# Interface mutations in a minibinder against a DUF2849 domain-containing protein

The target was a DUF2849 domain-containing protein from Alphaproteobacteria.

Target sequence: MAKKLKGDFFYLTANDLKTGSVVYYCNKKWSRQLSQAIKISREELDKYEKIAENYERNCHIISHFFVELDEIGNIRKIRDKIRQTGITFKL

Starting binder sequence: SREIKEELYEDVKEMKAKAKIILAREMKAAKAKGGKEGEAEIKQLKKGYKNHKAYFKELEKRADAL

All structures and binding outcomes described here came from computational prediction, and none was measured.

## Step 1: L23I

Relative to the starting design, L23I was predicted to be highly beneficial for binding. Leu23, in the binder's first helix, had rested against target Leu17, and isoleucine kept that partner. Elsewhere, binder Asp11 gained a salt bridge with target Arg83 and binder Ile4 reached target Arg79, while binder Arg62 left target Gly86. Isoleucine branches closer to the backbone and may have seated the helix better, though the local contact did not explain so large a gain. This variant became the running best.

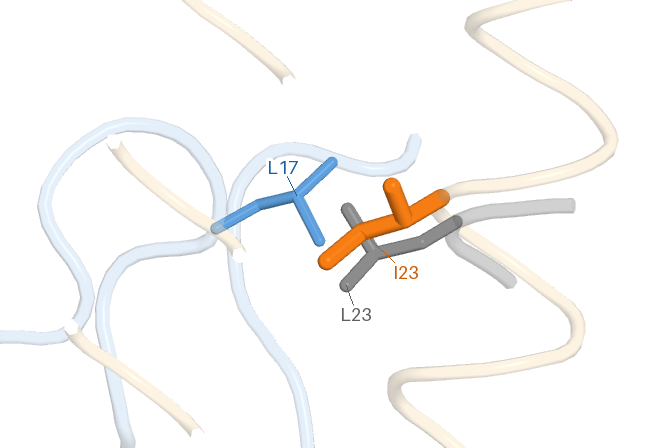
L23I beside target Leu17, with the old side chain in gray, the new one in orange and target residues in blue. Dashes in these pictures mark polar contacts in a single prediction; only those that persist from model to model count as bonds in the text.

## Step 2: R25K and R62N

Together, R25K and R62N were a likely improvement. In the second helix, binder Arg62 had touched and hydrogen-bonded to target Ile82 and Thr85, whereas the shorter asparagine simply leaned on Ile82. In the first helix, Arg25 had lacked a steady partner, and lysine grazed target Cys59. Binder Met15 also traded target Arg83 for Asn15. The contacts offered no clear reason for the gain, and neither mutation could be credited alone. Both were carried forward.

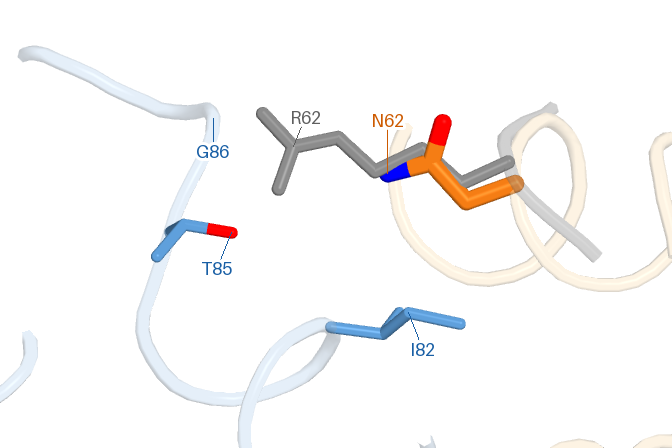
R62N with target Ile82, Thr85 and Gly86.

## Step 3: D11E and I23N

With D11E and I23N, the predicted affinity fell sharply, and the pair was dropped. Binder Asp11 had formed salt bridges with target Arg79 and Arg83, and binder Ile23 had covered target Leu17, but the variant could not be placed reliably on the target. Glutamate holds the same charge farther out, and asparagine puts a polar amide against a greasy side chain. Either could have been responsible.

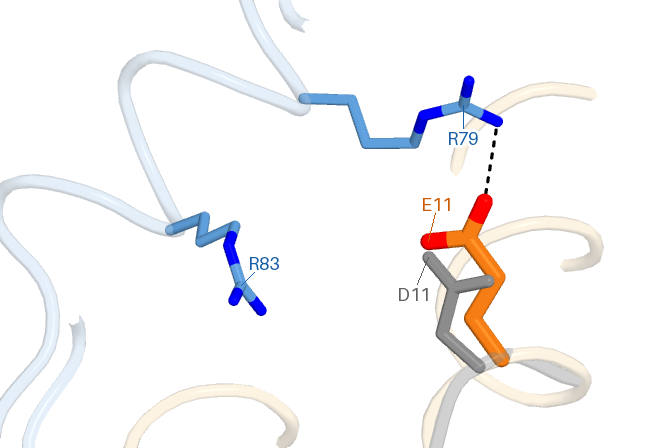
D11E with target Arg79 and Arg83.

## Step 4: E58S

Following E58S, modelled binding was essentially unaltered. Glu58, in the binder's second helix, had lain against target Ile87, and serine did the same. That contact apparently needed neither a negative charge nor a long side chain. The running best kept glutamate.

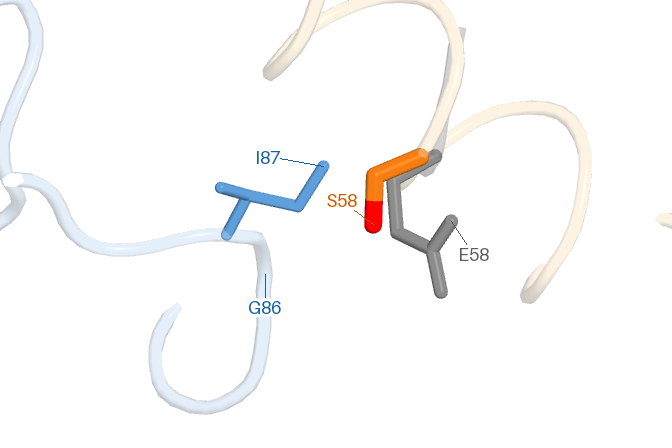
E58S with target Gly86 and Ile87.

## Step 5: K18S

Compared with the running best, K18S was predicted to be neutral for binding. Lys18, in the binder's first helix, had made a salt bridge with target Glu56, while serine found no lasting partner. Target Arg83 also shifted its packing from binder Asp11 to Met15. The lost salt bridge seemed dispensable, perhaps because surface charges pair almost as happily with water. Lysine stayed.

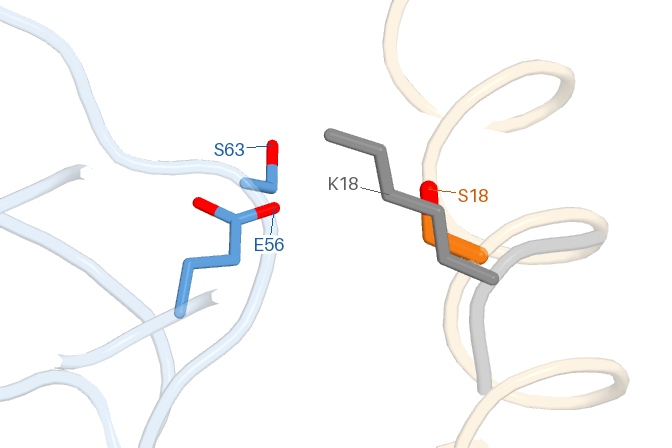
Binder K18S with target Glu56 and Ser63.

## Step 6: L66E

L66E was likely a wash and was not kept. Leu66, the binder's last residue, had touched target Ile82, and so did glutamate, although binder Ile4 lost contact with target Arg79. At a chain end, glutamate can plausibly offer its methylene groups to a hydrophobic neighbor while leaving its charge in solvent.

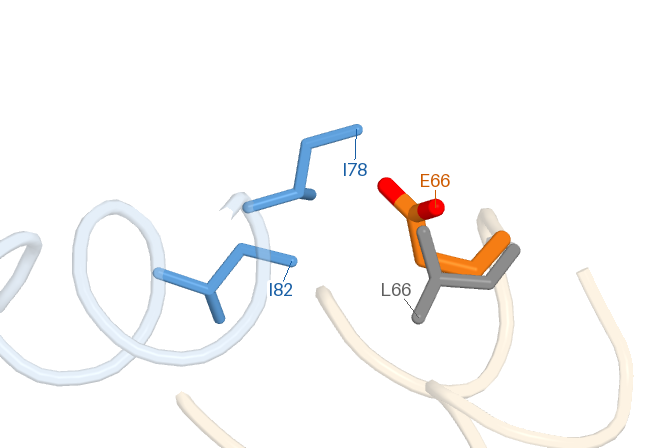
L66E with target Ile78 and Ile82.

## Step 7: Y55A

With Y55A, the computed affinity dropped steeply. Tyr55, in the binder's second helix, had nestled against target Asn15 and Val22 and hydrogen-bonded to the backbone of target Arg83. With alanine, no trustworthy binding arrangement emerged. This suggested that tyrosine was an anchor, although removing ring and hydroxyl together left their separate contributions unknown. Tyr55 was retained.

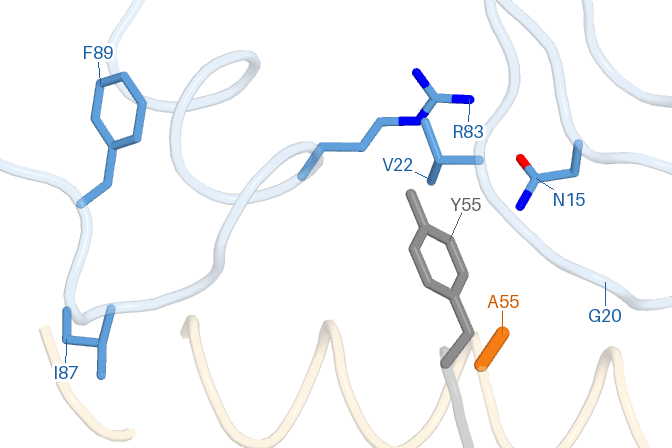
Y55A with target Asn15, Gly20, Val22, Arg83, Ile87 and Phe89.

## Step 8: G48N and H52N

Following G48N and H52N, predicted binding was greatly reduced, and neither was kept. In the second helix, binder His52 had hydrogen-bonded to the backbone of target Asp16 and Leu17 while sitting among target Leu17, Gly20 and Ile62. Binder Gly48 had skimmed target Lys18 and Thr19. The variant's position on the target was uncertain. A side chain at 48 may have crowded this target loop, or asparagine at 52 may have fallen short of the backbone that histidine reached.

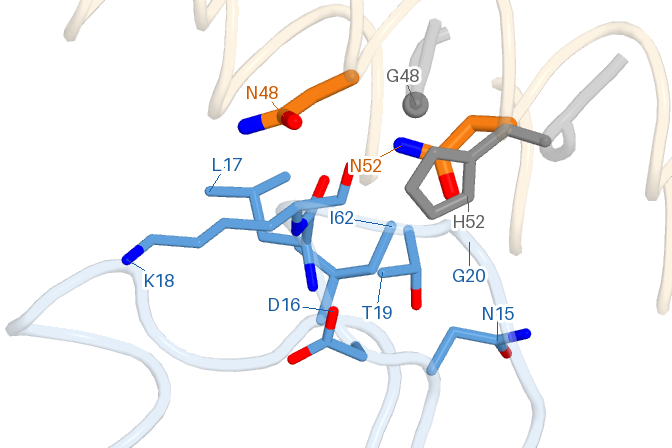
G48N and H52N with target Asn15 through Gly20 and Ile62.

## Step 9: M15T and N62I

Against the running best, M15T with N62I was predicted to be strongly detrimental. At binder position 15, threonine kept methionine's contacts with target Asn15 and Ser63, adding target Ile62 and a hydrogen bond to Ser63. At binder position 62, isoleucine kept target Ile82 and added Gly86. However, binder Ile4, Asp11 and His52 lost their packing against target Arg79, Arg83 and Ile62, respectively. The local gains may have come at the expense of the overall fit. Both mutations were discarded.

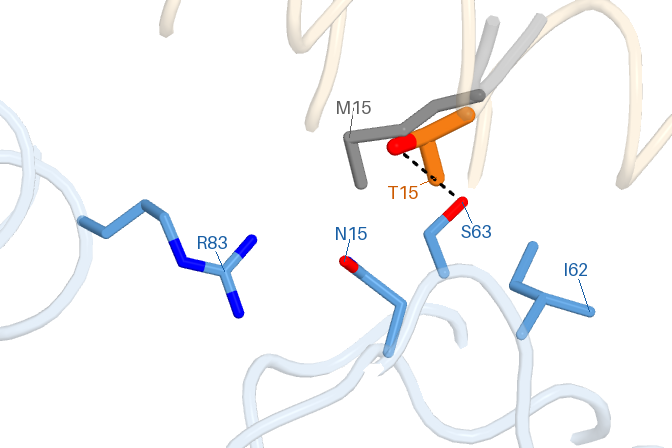
M15T with target Asn15, Ile62, Ser63 and Arg83.

## Step 10: I4V

I4V likely made little difference. Near the start of the first helix, binder Ile4 had touched target Arg79. Valine touched both Ile78 and Arg79 of the target, and binder Met15 regained target Arg83. Either branched hydrophobic residue seemed adequate at this edge, and isoleucine remained.

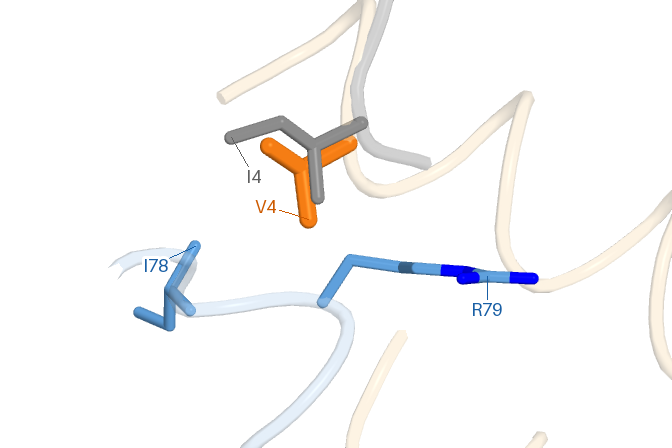
I4V with target Ile78 and Arg79.

## Step 11: K18Y

With K18Y, the expected affinity fell a long way. Binder Lys18 gave up its salt bridge with target Glu56, and tyrosine made no consistent contact in return. Serine had lost the same bridge harmlessly, so the contacts did not explain this result. The bulky ring may have been hard to accommodate. The running best kept lysine.

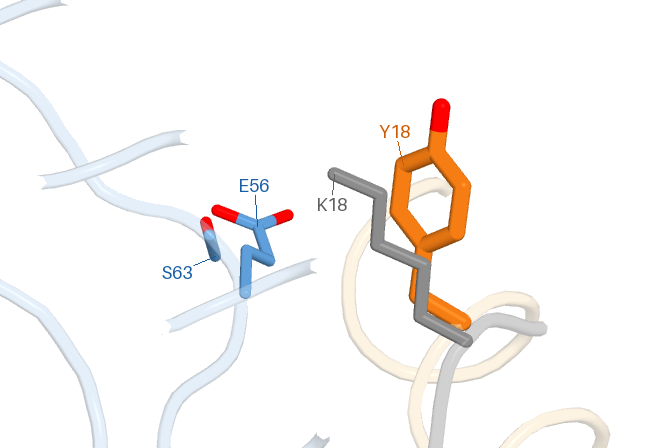
Binder K18Y with target Glu56 and Ser63.

## Step 12: E58L

After E58L, predicted binding was about the same. Leucine kept binder Glu58's contact with target Ile87 and added target Gly86, while binder Met15 picked up target Arg83. Charged, small polar and hydrophobic residues had now performed alike here, suggesting that the position contributed little despite touching the target. Leucine was not adopted.

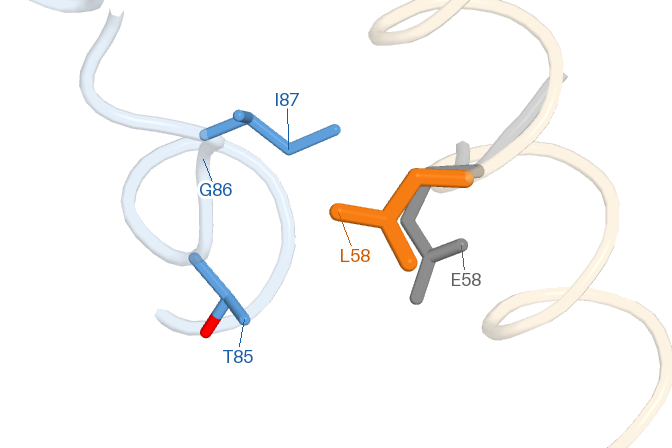
E58L with target Thr85, Gly86 and Ile87.

## Step 13: N51M

Relative to the running best, N51M was predicted to be detrimental to binding. Asn51, in the binder's second helix, had hydrogen-bonded to the backbone of target Thr19 and rested on target Phe89. Methionine only brushed Thr19, and binder Met15 lost target Asn15. Methionine's side chain has no hydrogen-bond donor, which probably made it a poorer match for exposed loop backbone. Asparagine stayed.

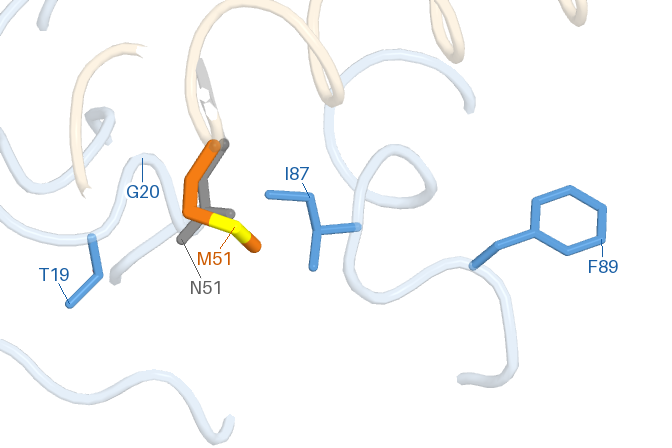
N51M with target Thr19, Gly20, Ile87 and Phe89.

## Step 14: E26M and L59F

E26M with L59F was likely a major setback. Binder Glu26 had contacted target Cys59, and binder Leu59 had fitted against target Ile82 and Arg83, but the variant yielded no dependable complex. Phenylalanine may have been too large for its place against the target helix, or the loss of charge at 26 may have mattered. The effects could not be separated, and neither mutation was kept.

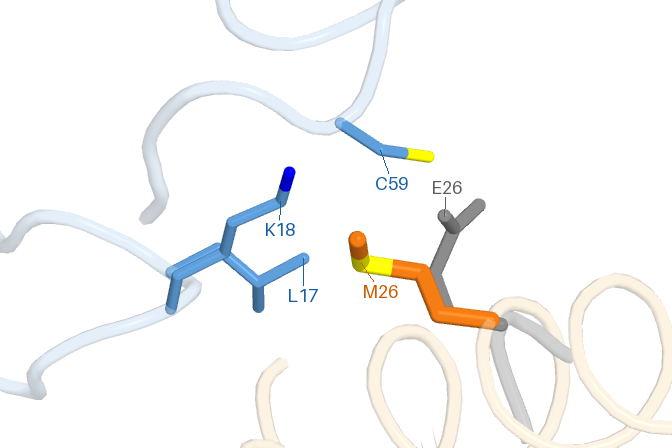
E26M, with the variant laid onto the earlier design's pose, near target Leu17, Lys18 and Cys59.

## Step 15: I22K

With I22K, the predicted affinity rose. Ile22, in the binder's first helix, had lain against target Leu17 and Cys59. Lysine preserved those contacts, reached target Ile62 and hydrogen-bonded to the backbone of target Glu56. Binder Met15 also gained target Arg83, and binder Lys18 gained target Ile62. Lysine's long carbon chain probably stood in for isoleucine while its amine reached a carbonyl beyond the hydrophobic patch. I22K joined L23I, R25K and R62N in the running best.

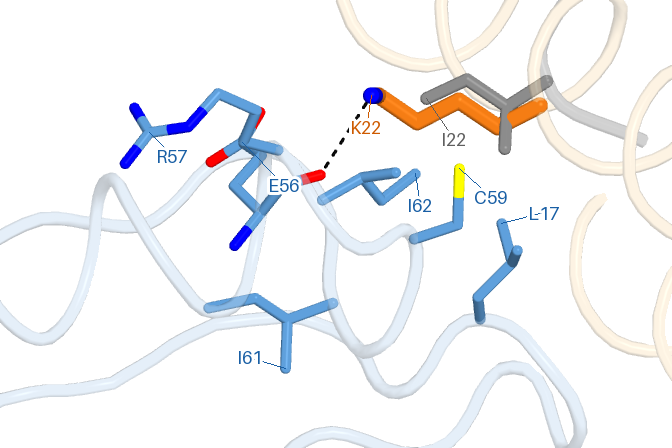
I22K with target Leu17, Glu56, Arg57, Cys59, Ile61 and Ile62.

## Step 16: N51F and H52Y

Following N51F and H52Y, computed binding was much weaker. Binder Asn51 had hydrogen-bonded to the target backbone at Thr19, and binder His52 at Asp16 and Leu17. With the larger rings, the prediction did not settle on a credible placement. As in the earlier changes at these positions, the target loop appeared to need polar groups of a particular reach. The pair was rejected.

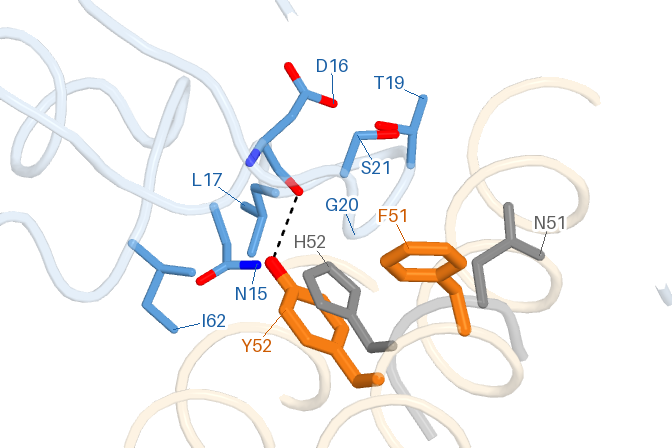
N51F and H52Y with target Asn15, Asp16, Leu17, Thr19, Gly20, Ser21 and Ile62.

## Step 17: A19L

A19L was predicted to be neutral relative to the running best. Ala19, in the binder's first helix, had only just reached target Ile62, and leucine made fuller contact. Binder Lys22 gained packing against target Glu56, but binder Lys18 lost target Ile62. Leucine may merely have taken over surface that its neighbor already covered. Alanine remained.

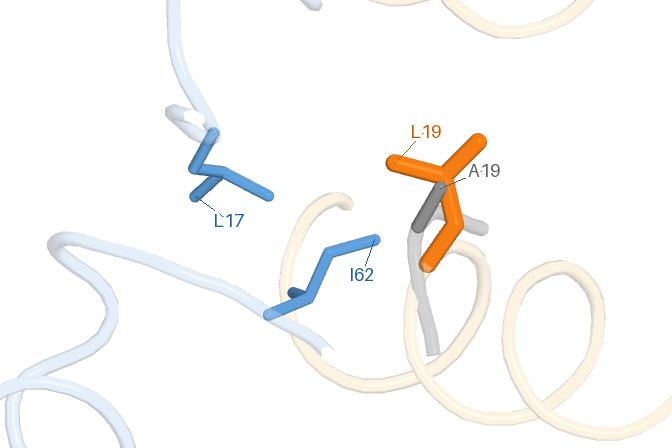
A19L with target Leu17 and Ile62.

## Step 18: A19V and I23F

A19V with I23F was likely a large setback and was dropped. Valine met target Ile62 more fully than alanine had, and phenylalanine kept isoleucine's contact with target Leu17. Meanwhile, binder Lys18 lost target Ile62, and binder Gln44 lost target Lys18. Since position 19 had tolerated leucine, the ring at 23 was a reasonable suspect, but valine favors helices less than alanine or leucine and could also have contributed.

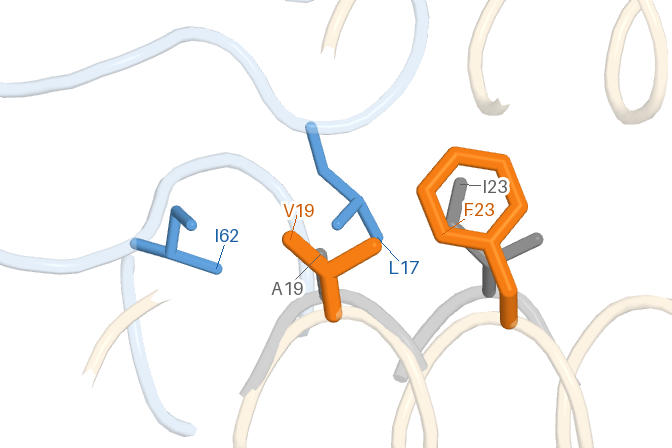
A19V and I23F with target Leu17 and Ile62.

## Step 19: I23F and G48N

With I23F and G48N, the modelled affinity fell heavily, leaving the running best unchanged. Binder Ile23 had touched target Leu17, and binder Gly48 had lightly contacted target Lys18, Thr19 and Gly20. How the variant would sit was unclear. Both mutations added bulk facing the same loop, so crowding was plausible. Each had also appeared in another poorly ranked pair, but neither was tested alone.

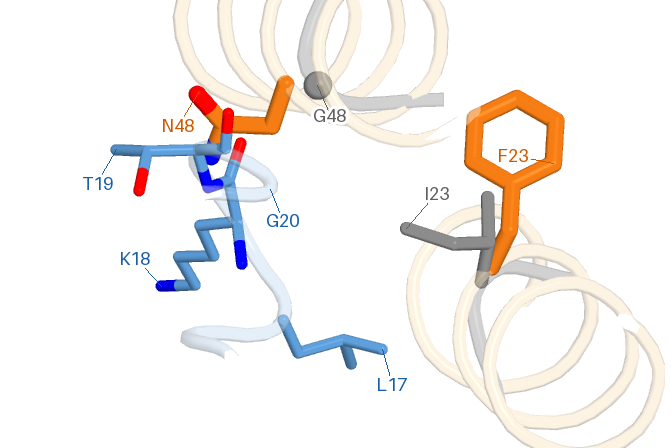
I23F and G48N, with the variant laid onto the earlier design's pose, near target Leu17, Lys18, Thr19 and Gly20.

## The overall best design

The variant from step 15, carrying I22K, L23I, R25K and R62N, ranked highest. It was predicted to bind far better than the start, and its interface was modelled with confidence.

Final binder sequence: SREIKEELYEDVKEMKAKAKIKIAKEMKAAKAKGGKEGEAEIKQLKKGYKNHKAYFKELEKNADAL

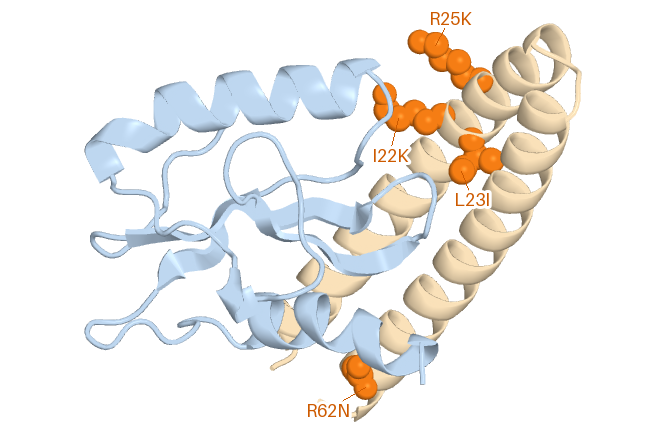
The whole final complex, with the target in pale blue, the binder in pale orange and side chains that differ from the start as orange spheres.

## What the predictions favored for this target

On the binder's second helix, the predictions favored tyrosine at 55, which in the final design lay against target Asn15, Val22, Gly86 and Phe89 and hydrogen-bonded to target Arg83. They also favored binder Asn51 and His52, whose polar groups matched the backbone from target Asp16 to Thr19. The evidence was direct for positions 51 and 55, and came only from paired mutations for 52.

On the first helix, they favored isoleucine at 23 against target Leu17, and lysine at 22, which combined hydrophobic contact with a bond to the backbone of target Glu56. Binder Asp11 supplied a negative charge for target Arg79 and Arg83, while binder Leu8, Met15 and Leu59 offered hydrophobic side chains to that same target helix, though none of these was varied alone. Binder positions 4, 58 and 66 tolerated the substitutions tried, as did 19 for leucine and 18 for serine.

The predictions argued against alanine at binder position 55, methionine at 51 and tyrosine at 18. Less directly, they argued against replacing Gly48 or His52, putting a polar or aromatic residue at 23, or enlarging Leu59. Extra contact at a mutated position was not enough for a predicted gain, and the favored designs all kept the binder residues that gripped the target's backbone.